# Nanobody variants against a PTS EIIA type-4 domain-containing protein

The target was a PTS EIIA type-4 domain-containing protein from unclassified Elusimicrobiota.

Target sequence: MINIIVVTHGEFGAYLVEAAEGIVGRQDQGVRVIATSSRLSVPEISAKIARALRELATPDGTIVFTDMPGGTPNNLSFPLIKDMPRVEMVSGVNLCMLVSAFSYRARMPLESLVEKIVADGQKAIRDVRRMFLAAAGRC

Starting nanobody, numbered sequentially along the chain: QLQLVESGGGLVQAGGSMRLSCAASGSISNLSMGWHRQAPGKQRELVAAIVLFLTNYDDSVKGRFTISRDNTKNTVYLQMNSLKVEDTAVYYCARRRYSDEGISYYWGQGTQVTVSS

Predicted structure:
């Protein structure tokens, strides 16, 4: 089973995980959430990420989700994982990505799951008005 | 720090109904909340969970039990219908939380539900 770590600015990563569980079902193991906050120093946050990576290490792999490129979650996570071939990182986490991760992490290899998560996350981001106008124009 | 207090348990005959309440000391509107139960000699098991407006149930209670919440009263409910002797247990309200250490539960004290034949 591929394991999941979510690292975000503040607590909203935990709420995304909880919402995804409501849709897919409970994830009783292999999921960690790390919130950056003003109460934690950079070394403390890095230590939490490193510990989660170590404790969740598995031959099947681990996916680290972060909220935005260039943010603190990304900048603290990438140096820890760059030399770990069974760990991948996906930025821009949204609810659809987590639903896909929880649905398929027991039955896809790491590389295929990362590709699916990115594709599903991108498909979920729509200019809804333009999508409506395009559908109407097909008539 | 969030305190949870269950109420509404007691003795009920099989086929009867009962509603449990869980009063929280603070806001629960965005929290993952649930009801668990522990029968004598058994491990505590999930009965029902609620996140926002999404609900999940153990297969043994589907169609008979309904979890809900009132965010203005900071209260979670479990409506139990068509009760069976096998539903006899101590029922616990819980807050489920993810952290860097994994899943944590904050538990209430529990309320006894006894279903007689």

All structures and effects on binding described here were computed rather than measured.

## The CDR3 loop and neighboring CDR2

The first candidate, E101D, shortened a CDR3 glutamate that formed a salt bridge with target R51. It was predicted to bind about as well as the starting design, which remained the reference, the best design so far. Aspartate kept the bridge, suggesting that either acid could reach.

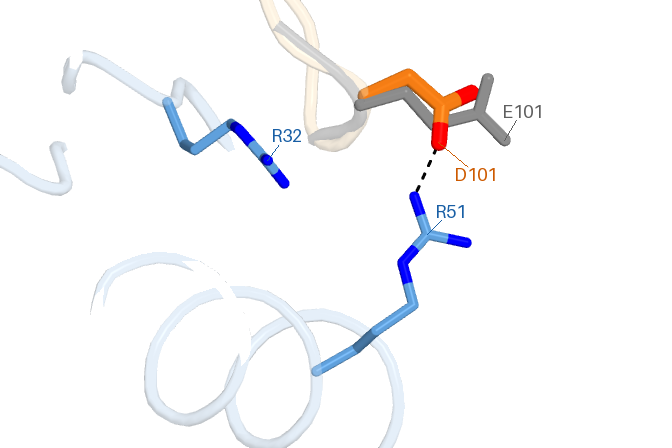
E101D, with the old side chain in gray, the new one in orange, and target R32 and R51 in blue. Throughout, dashed lines are the polar contacts of just the one model drawn; the discussion ignores those that don't recur across predictions.

N56D/S99G changed a CDR2 asparagine with no consistent contact and a CDR3 serine whose backbone hydrogen-bonded to that of target V33. The pair was expected to make little difference and was not kept. D56 gained a salt bridge with target R26, and G99 retained the backbone bond. Binder L46 and Y105 lost their contacts with that arginine, perhaps offsetting the gain.

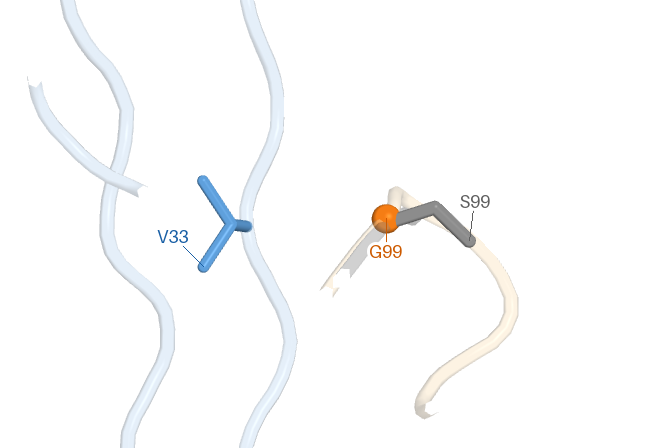
S99G beside target V33.

Y98H replaced a tyrosine that lay against target V17, E21, V31 and V33 and hydrogen-bonded to E21 and the Q27 backbone. This candidate was predicted to bind more tightly and became the reference. Histidine kept the valine contacts and the bond to E21 but gave up the bond to Q27. The smaller ring may have fitted more easily between the target's helix and strand.

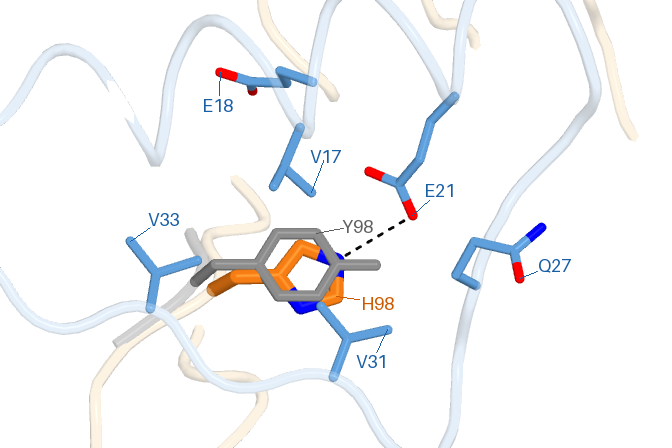
Y98H among target V17, E18, E21, Q27, V31 and V33.

In CDR2, L52Y enlarged a leucine that rested on target A19 and G22. The change was expected to help and joined H98 in the reference. Tyrosine covered the same residues and also reached target E18. Alanine and glycine leave a helix surface shallow, which may have suited a flat ring.

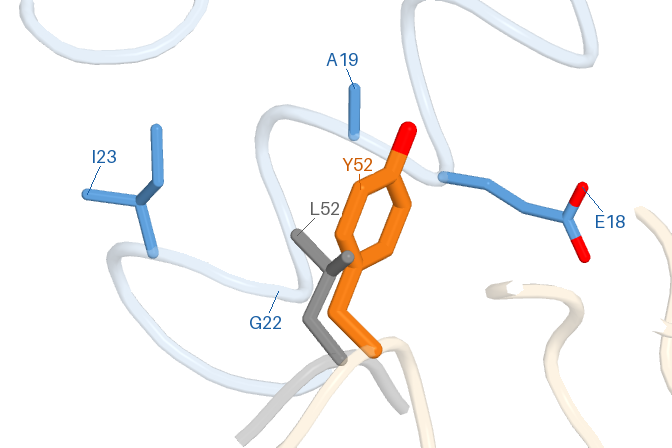
L52Y against target E18, A19, G22 and I23.

## The helix face around target Y15 and E18

L31V/R97N altered a CDR1 leucine touching target Y15 and a CDR3 arginine paired with target E11. Predicted binding was much weaker, and the reference stood. Both new residues only grazed target E18, which lost its hydrogen bond to the backbone of binder S32. The shorter side chains probably could not reach the old partners, though the cost could not be divided between them.

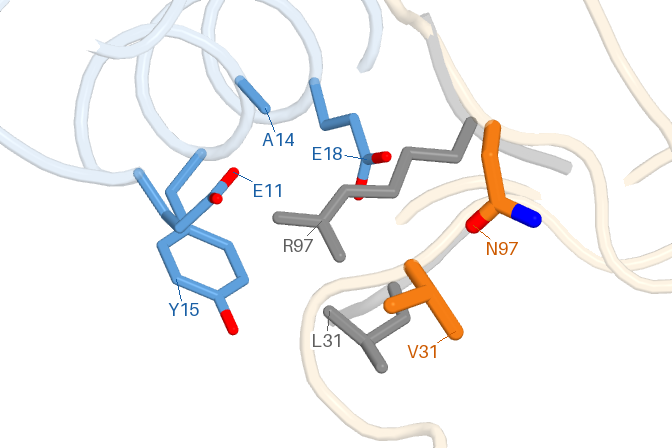
L31V/R97N near target E11, A14, Y15 and E18.

L31R/V51K put positive charges in place of the leucine on target Y15 and a CDR2 valine seated against target E18, E21 and G22. The candidate was expected to be a far weaker binder and was set aside. R31 kept the Y15 contact and added a salt bridge to E18, but K51 only brushed E21, and binder S32 again lost its backbone bond. The added attraction apparently could not make up for a poorer fit.

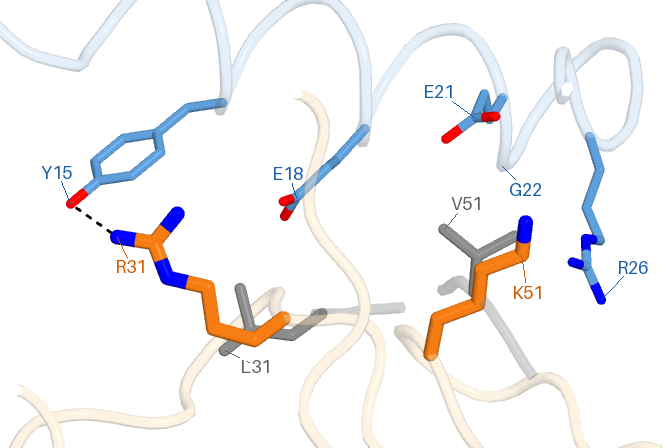
L31R/V51K with target Y15, E18, E21, G22 and R26.

V51R/E101F replaced the same helix-facing valine along with the glutamate that bridged to target R51. This pair was predicted to hurt greatly and was dropped. The new arginine paired with target E18 and hydrogen-bonded to the Y15 backbone. F101 leaned on target R51, whose salt bridge passed to binder D100. Binder L31, S32 and A49 all lost contacts, so a bulky residue 51 may have displaced its neighbors, although neither change was tested alone.

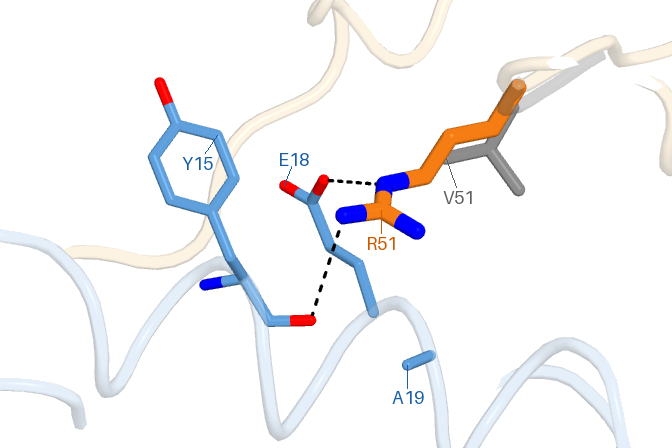
V51R near target Y15, E18 and A19, with the old binder laid onto the new pose.

In N56H/R95G, the asparagine had only skimmed target R26, whereas the CDR3 arginine had formed a salt bridge with target E18. The candidate was predicted to bind far more weakly than the reference and was discarded. No reliable complex emerged, leaving its contacts unknown. Loss of the bridge and a more flexible loop were plausible causes, but the histidine could also have contributed.

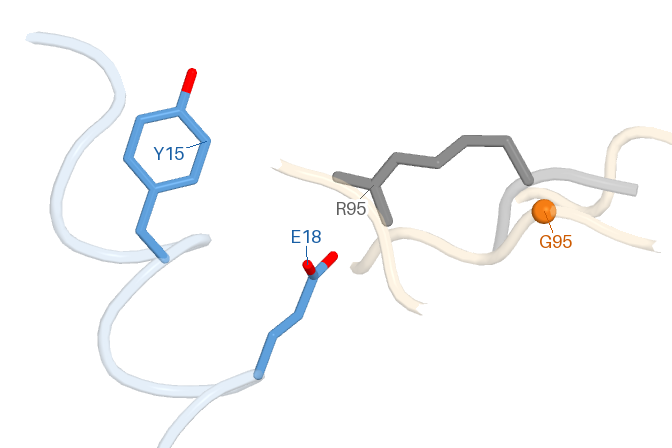
R95G beside target Y15 and E18.

## CDR3 along the target's strand and loop

D100K reversed the charge of an aspartate that formed a salt bridge with target K48 and used its backbone to hydrogen-bond with target R32 and V33. A much weaker binder was expected, so the change was not kept. The complex could not be modelled with confidence. Repulsion from target K48 and nearby R51 was a likely explanation.

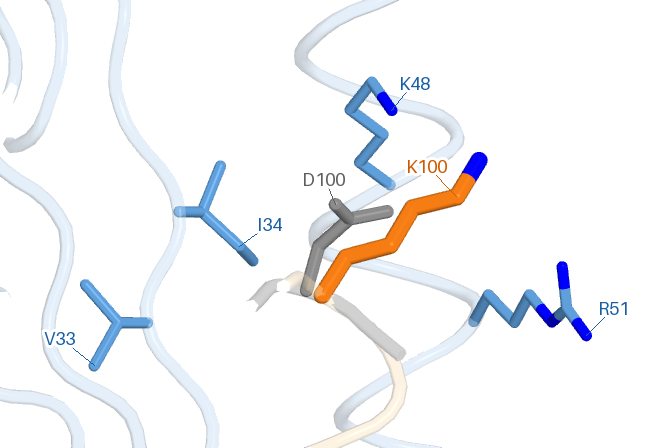
D100K laid onto the earlier design's pose, with target V33, I34, K48 and R51.

R96H replaced an arginine that bridged to target E21 and D28, hydrogen-bonded to the Q27 backbone and lay against R26 despite their like charges. It was expected to hurt severely, and the reference kept R96. The variant had no dependable binding geometry. Histidine, being shorter and mostly neutral, probably could not sustain this network.

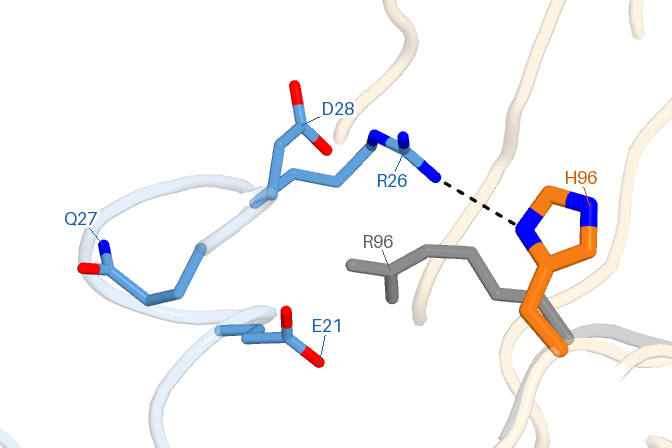
R96H among target E21, R26, Q27 and D28.

S99G, now on its own, removed the side chain of the serine whose backbone paired with target V33. Predicted binding was essentially unchanged, and serine stayed. The backbone bond survived, and binder E101 added packing against target R51. Position 99 therefore seemed to act mainly through its backbone.

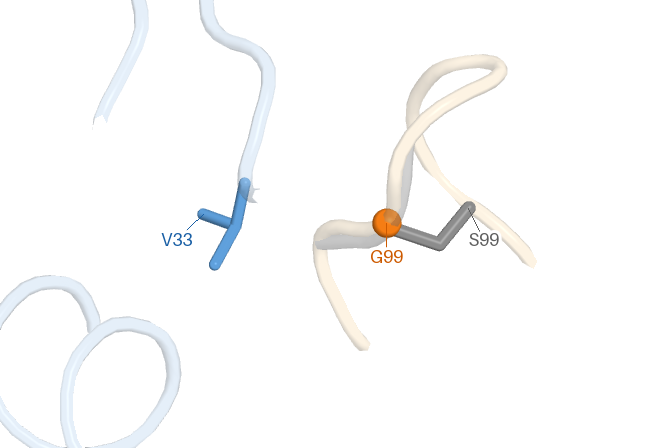
S99G next to target V33.

R97G removed the arginine side chain that paired with target E11. This candidate was predicted to bind more weakly and was not retained. Glycine made only a marginal contact with target E18, while binder L31, A49 and V51 each lost some packing. As with the earlier candidate containing R97N, the missing salt bridge was a likely contributor.

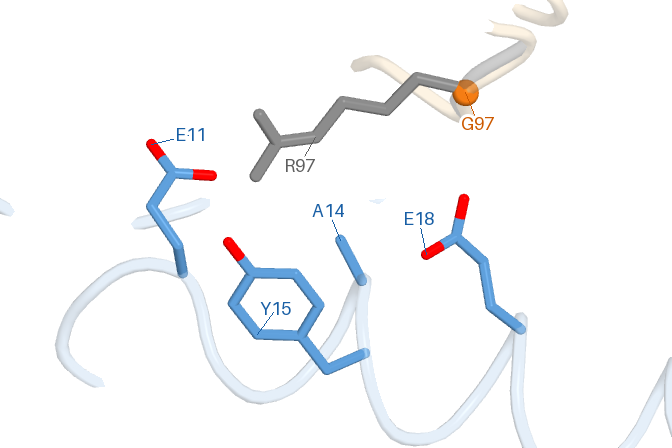
R97G with target E11, A14, Y15 and E18.

## The flank of CDR3 and the CDR2 helix contact

I103N put a polar amide in place of an isoleucine in light contact with target Q27 and D28. The change was expected to hurt, leaving the reference as it was. N103 hydrogen-bonded to the D28 backbone, but binder L31 left target Y15 and binder L54 shifted its contacts. The new bond may not have repaid the cost of taking a polar group out of water.

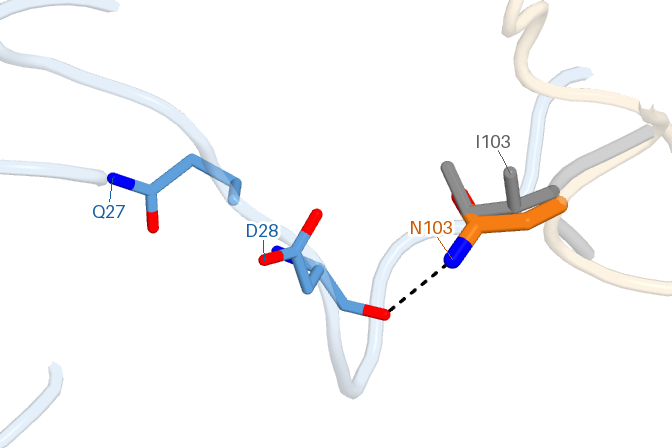
I103N beside target Q27 and D28.

G102E added an acidic side chain to a glycine that lay at the edge of contact with target V31 and R32. Much weaker binding was predicted, and glycine was retained. E102 scarcely reached R32. Binder E101 gained a backbone bond to that arginine, while binder L31 and V51 lost helix contacts. The loop may have needed a conformation that glycine adopts most easily.

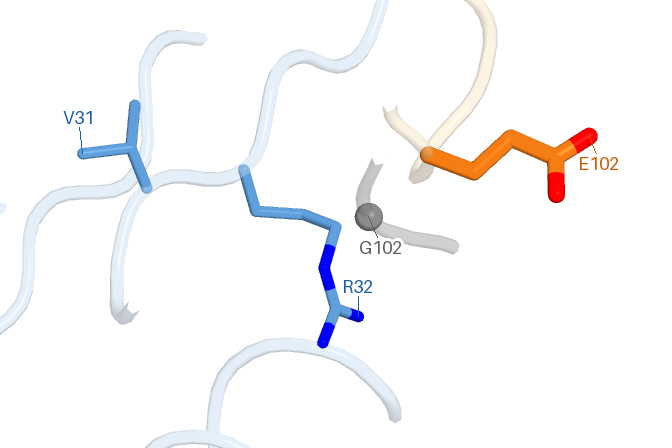
G102E near target V31 and R32.

Y52V removed the ring that spanned target E18, A19 and G22. The candidate was expected to bind about as tightly as the reference, which kept tyrosine. Valine touched only G22, as binder L54 now did too. A ring was thus apparently not required, and the contacts did not explain why valine matched tyrosine when leucine had not.

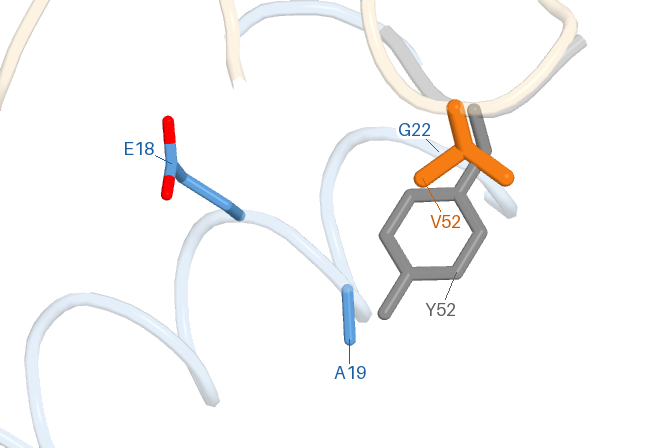
Y52V against target E18, A19 and G22.

I103T exchanged the isoleucine bordering target Q27 and D28 for a smaller branched residue with a hydroxyl. It was predicted to bind much more weakly and was set aside. Threonine contacted D28 and bonded to its backbone. Binder H36, L46 and Y105 engaged target R26, while binder L31, A49 and V51 lost packing. Both polar replacements at 103 may have shifted the binder on the helix, though why threonine cost more was unclear.

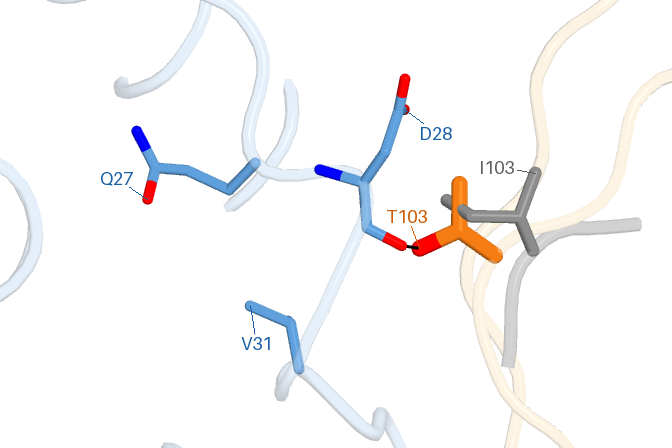
I103T with target Q27, D28 and V31.

## Around target R26 and K48

N56D/D100S added an acid where asparagine grazed target R26 and removed the acid paired with target K48. The result was expected to be a stronger binder and became the reference. D56 lay against R26 and formed a salt bridge with it. S100 preserved the backbone bonds to target R32 and V33, touched I34 and K48, and hydrogen-bonded to K48. The pair thus seemed to gain a bridge without abandoning the lysine. Neither change was isolated, and N56D had brought no predicted gain alongside S99G in the starting design.

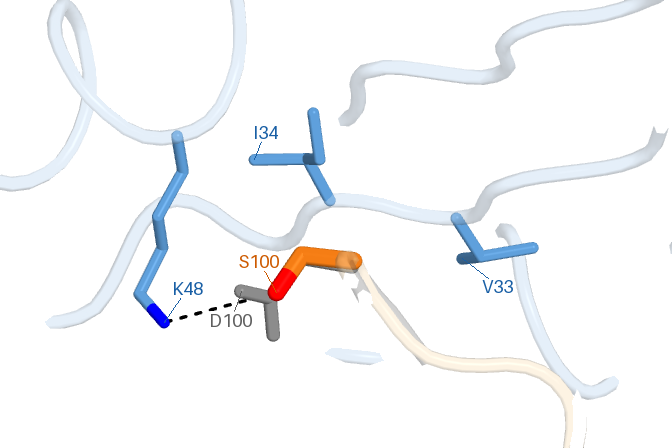
D100S beside target V33, I34 and K48.

A49E placed a glutamate where a CDR2 alanine sat against target R26. It was expected to hurt badly and was not carried forward. No trustworthy arrangement of the complex was obtained. Although its charge complemented R26, glutamate may have been too large for the space or too close to target D28.

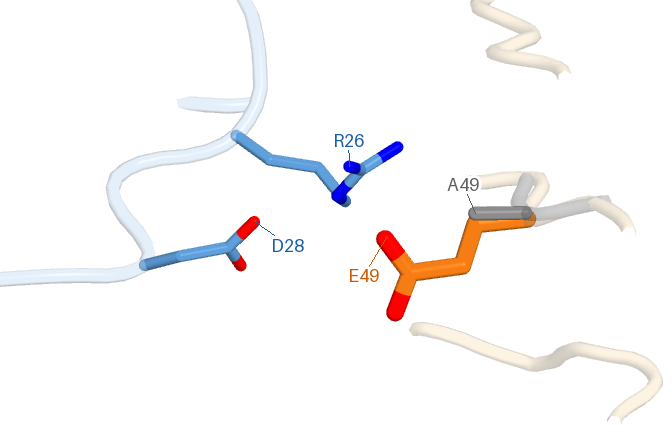
A49E laid onto the earlier design's pose, with target R26 and D28.

## The interface as a whole

The best design carried L52Y/N56D/Y98H/D100S. It was predicted to bind much more tightly than the starting nanobody, and its interface was modelled with confidence.

Final sequence: QLQLVESGGGLVQAGGSMRLSCAASGSISNLSMGWHRQAPGKQRELVAAIVYFLTDYDDSVKGRFTISRDNTKNTVYLQMNSLKVEDTAVYYCARRRHSSEGISYYWGQGTQVTVSS

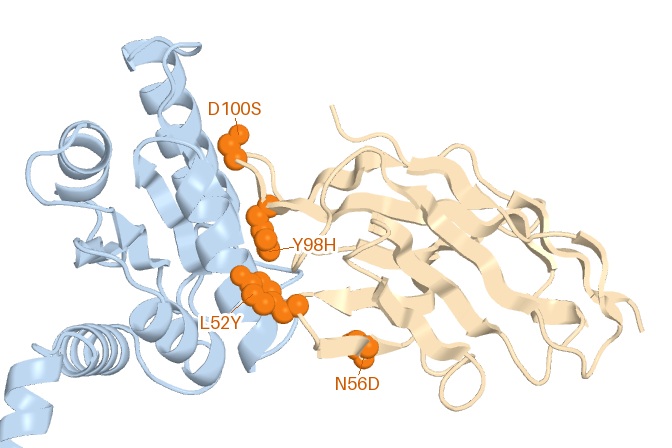
The final complex, with the target in pale blue, the binder in pale orange, and side chains that differ from the start as orange spheres.

The predictions favored arginines at binder positions 95, 96 and 97, facing target E18, E21 with D28, and E11, respectively. They preferred histidine to tyrosine at 98, against the target's valines. Binder positions 99 and 100 supplied backbone bonds to the target's strand, with serine or glycine accepted at 99 and serine or aspartate at 100. The best combination joined S100 with D56, opposite target R26.

Along the target's helix and adjoining loop, the favored binder had nonpolar L31, A49 and V51, although the evidence for 31 and 51 came from paired changes. Position 52 accepted tyrosine or valine, and 101 accepted either acid. The predictions argued against lysine at 100, glutamate at 49 or 102, polar residues at 103 and, less certainly, long basic residues at 51. They also disfavored new hydrogen bonds or salt bridges that came at the expense of packing against the helix.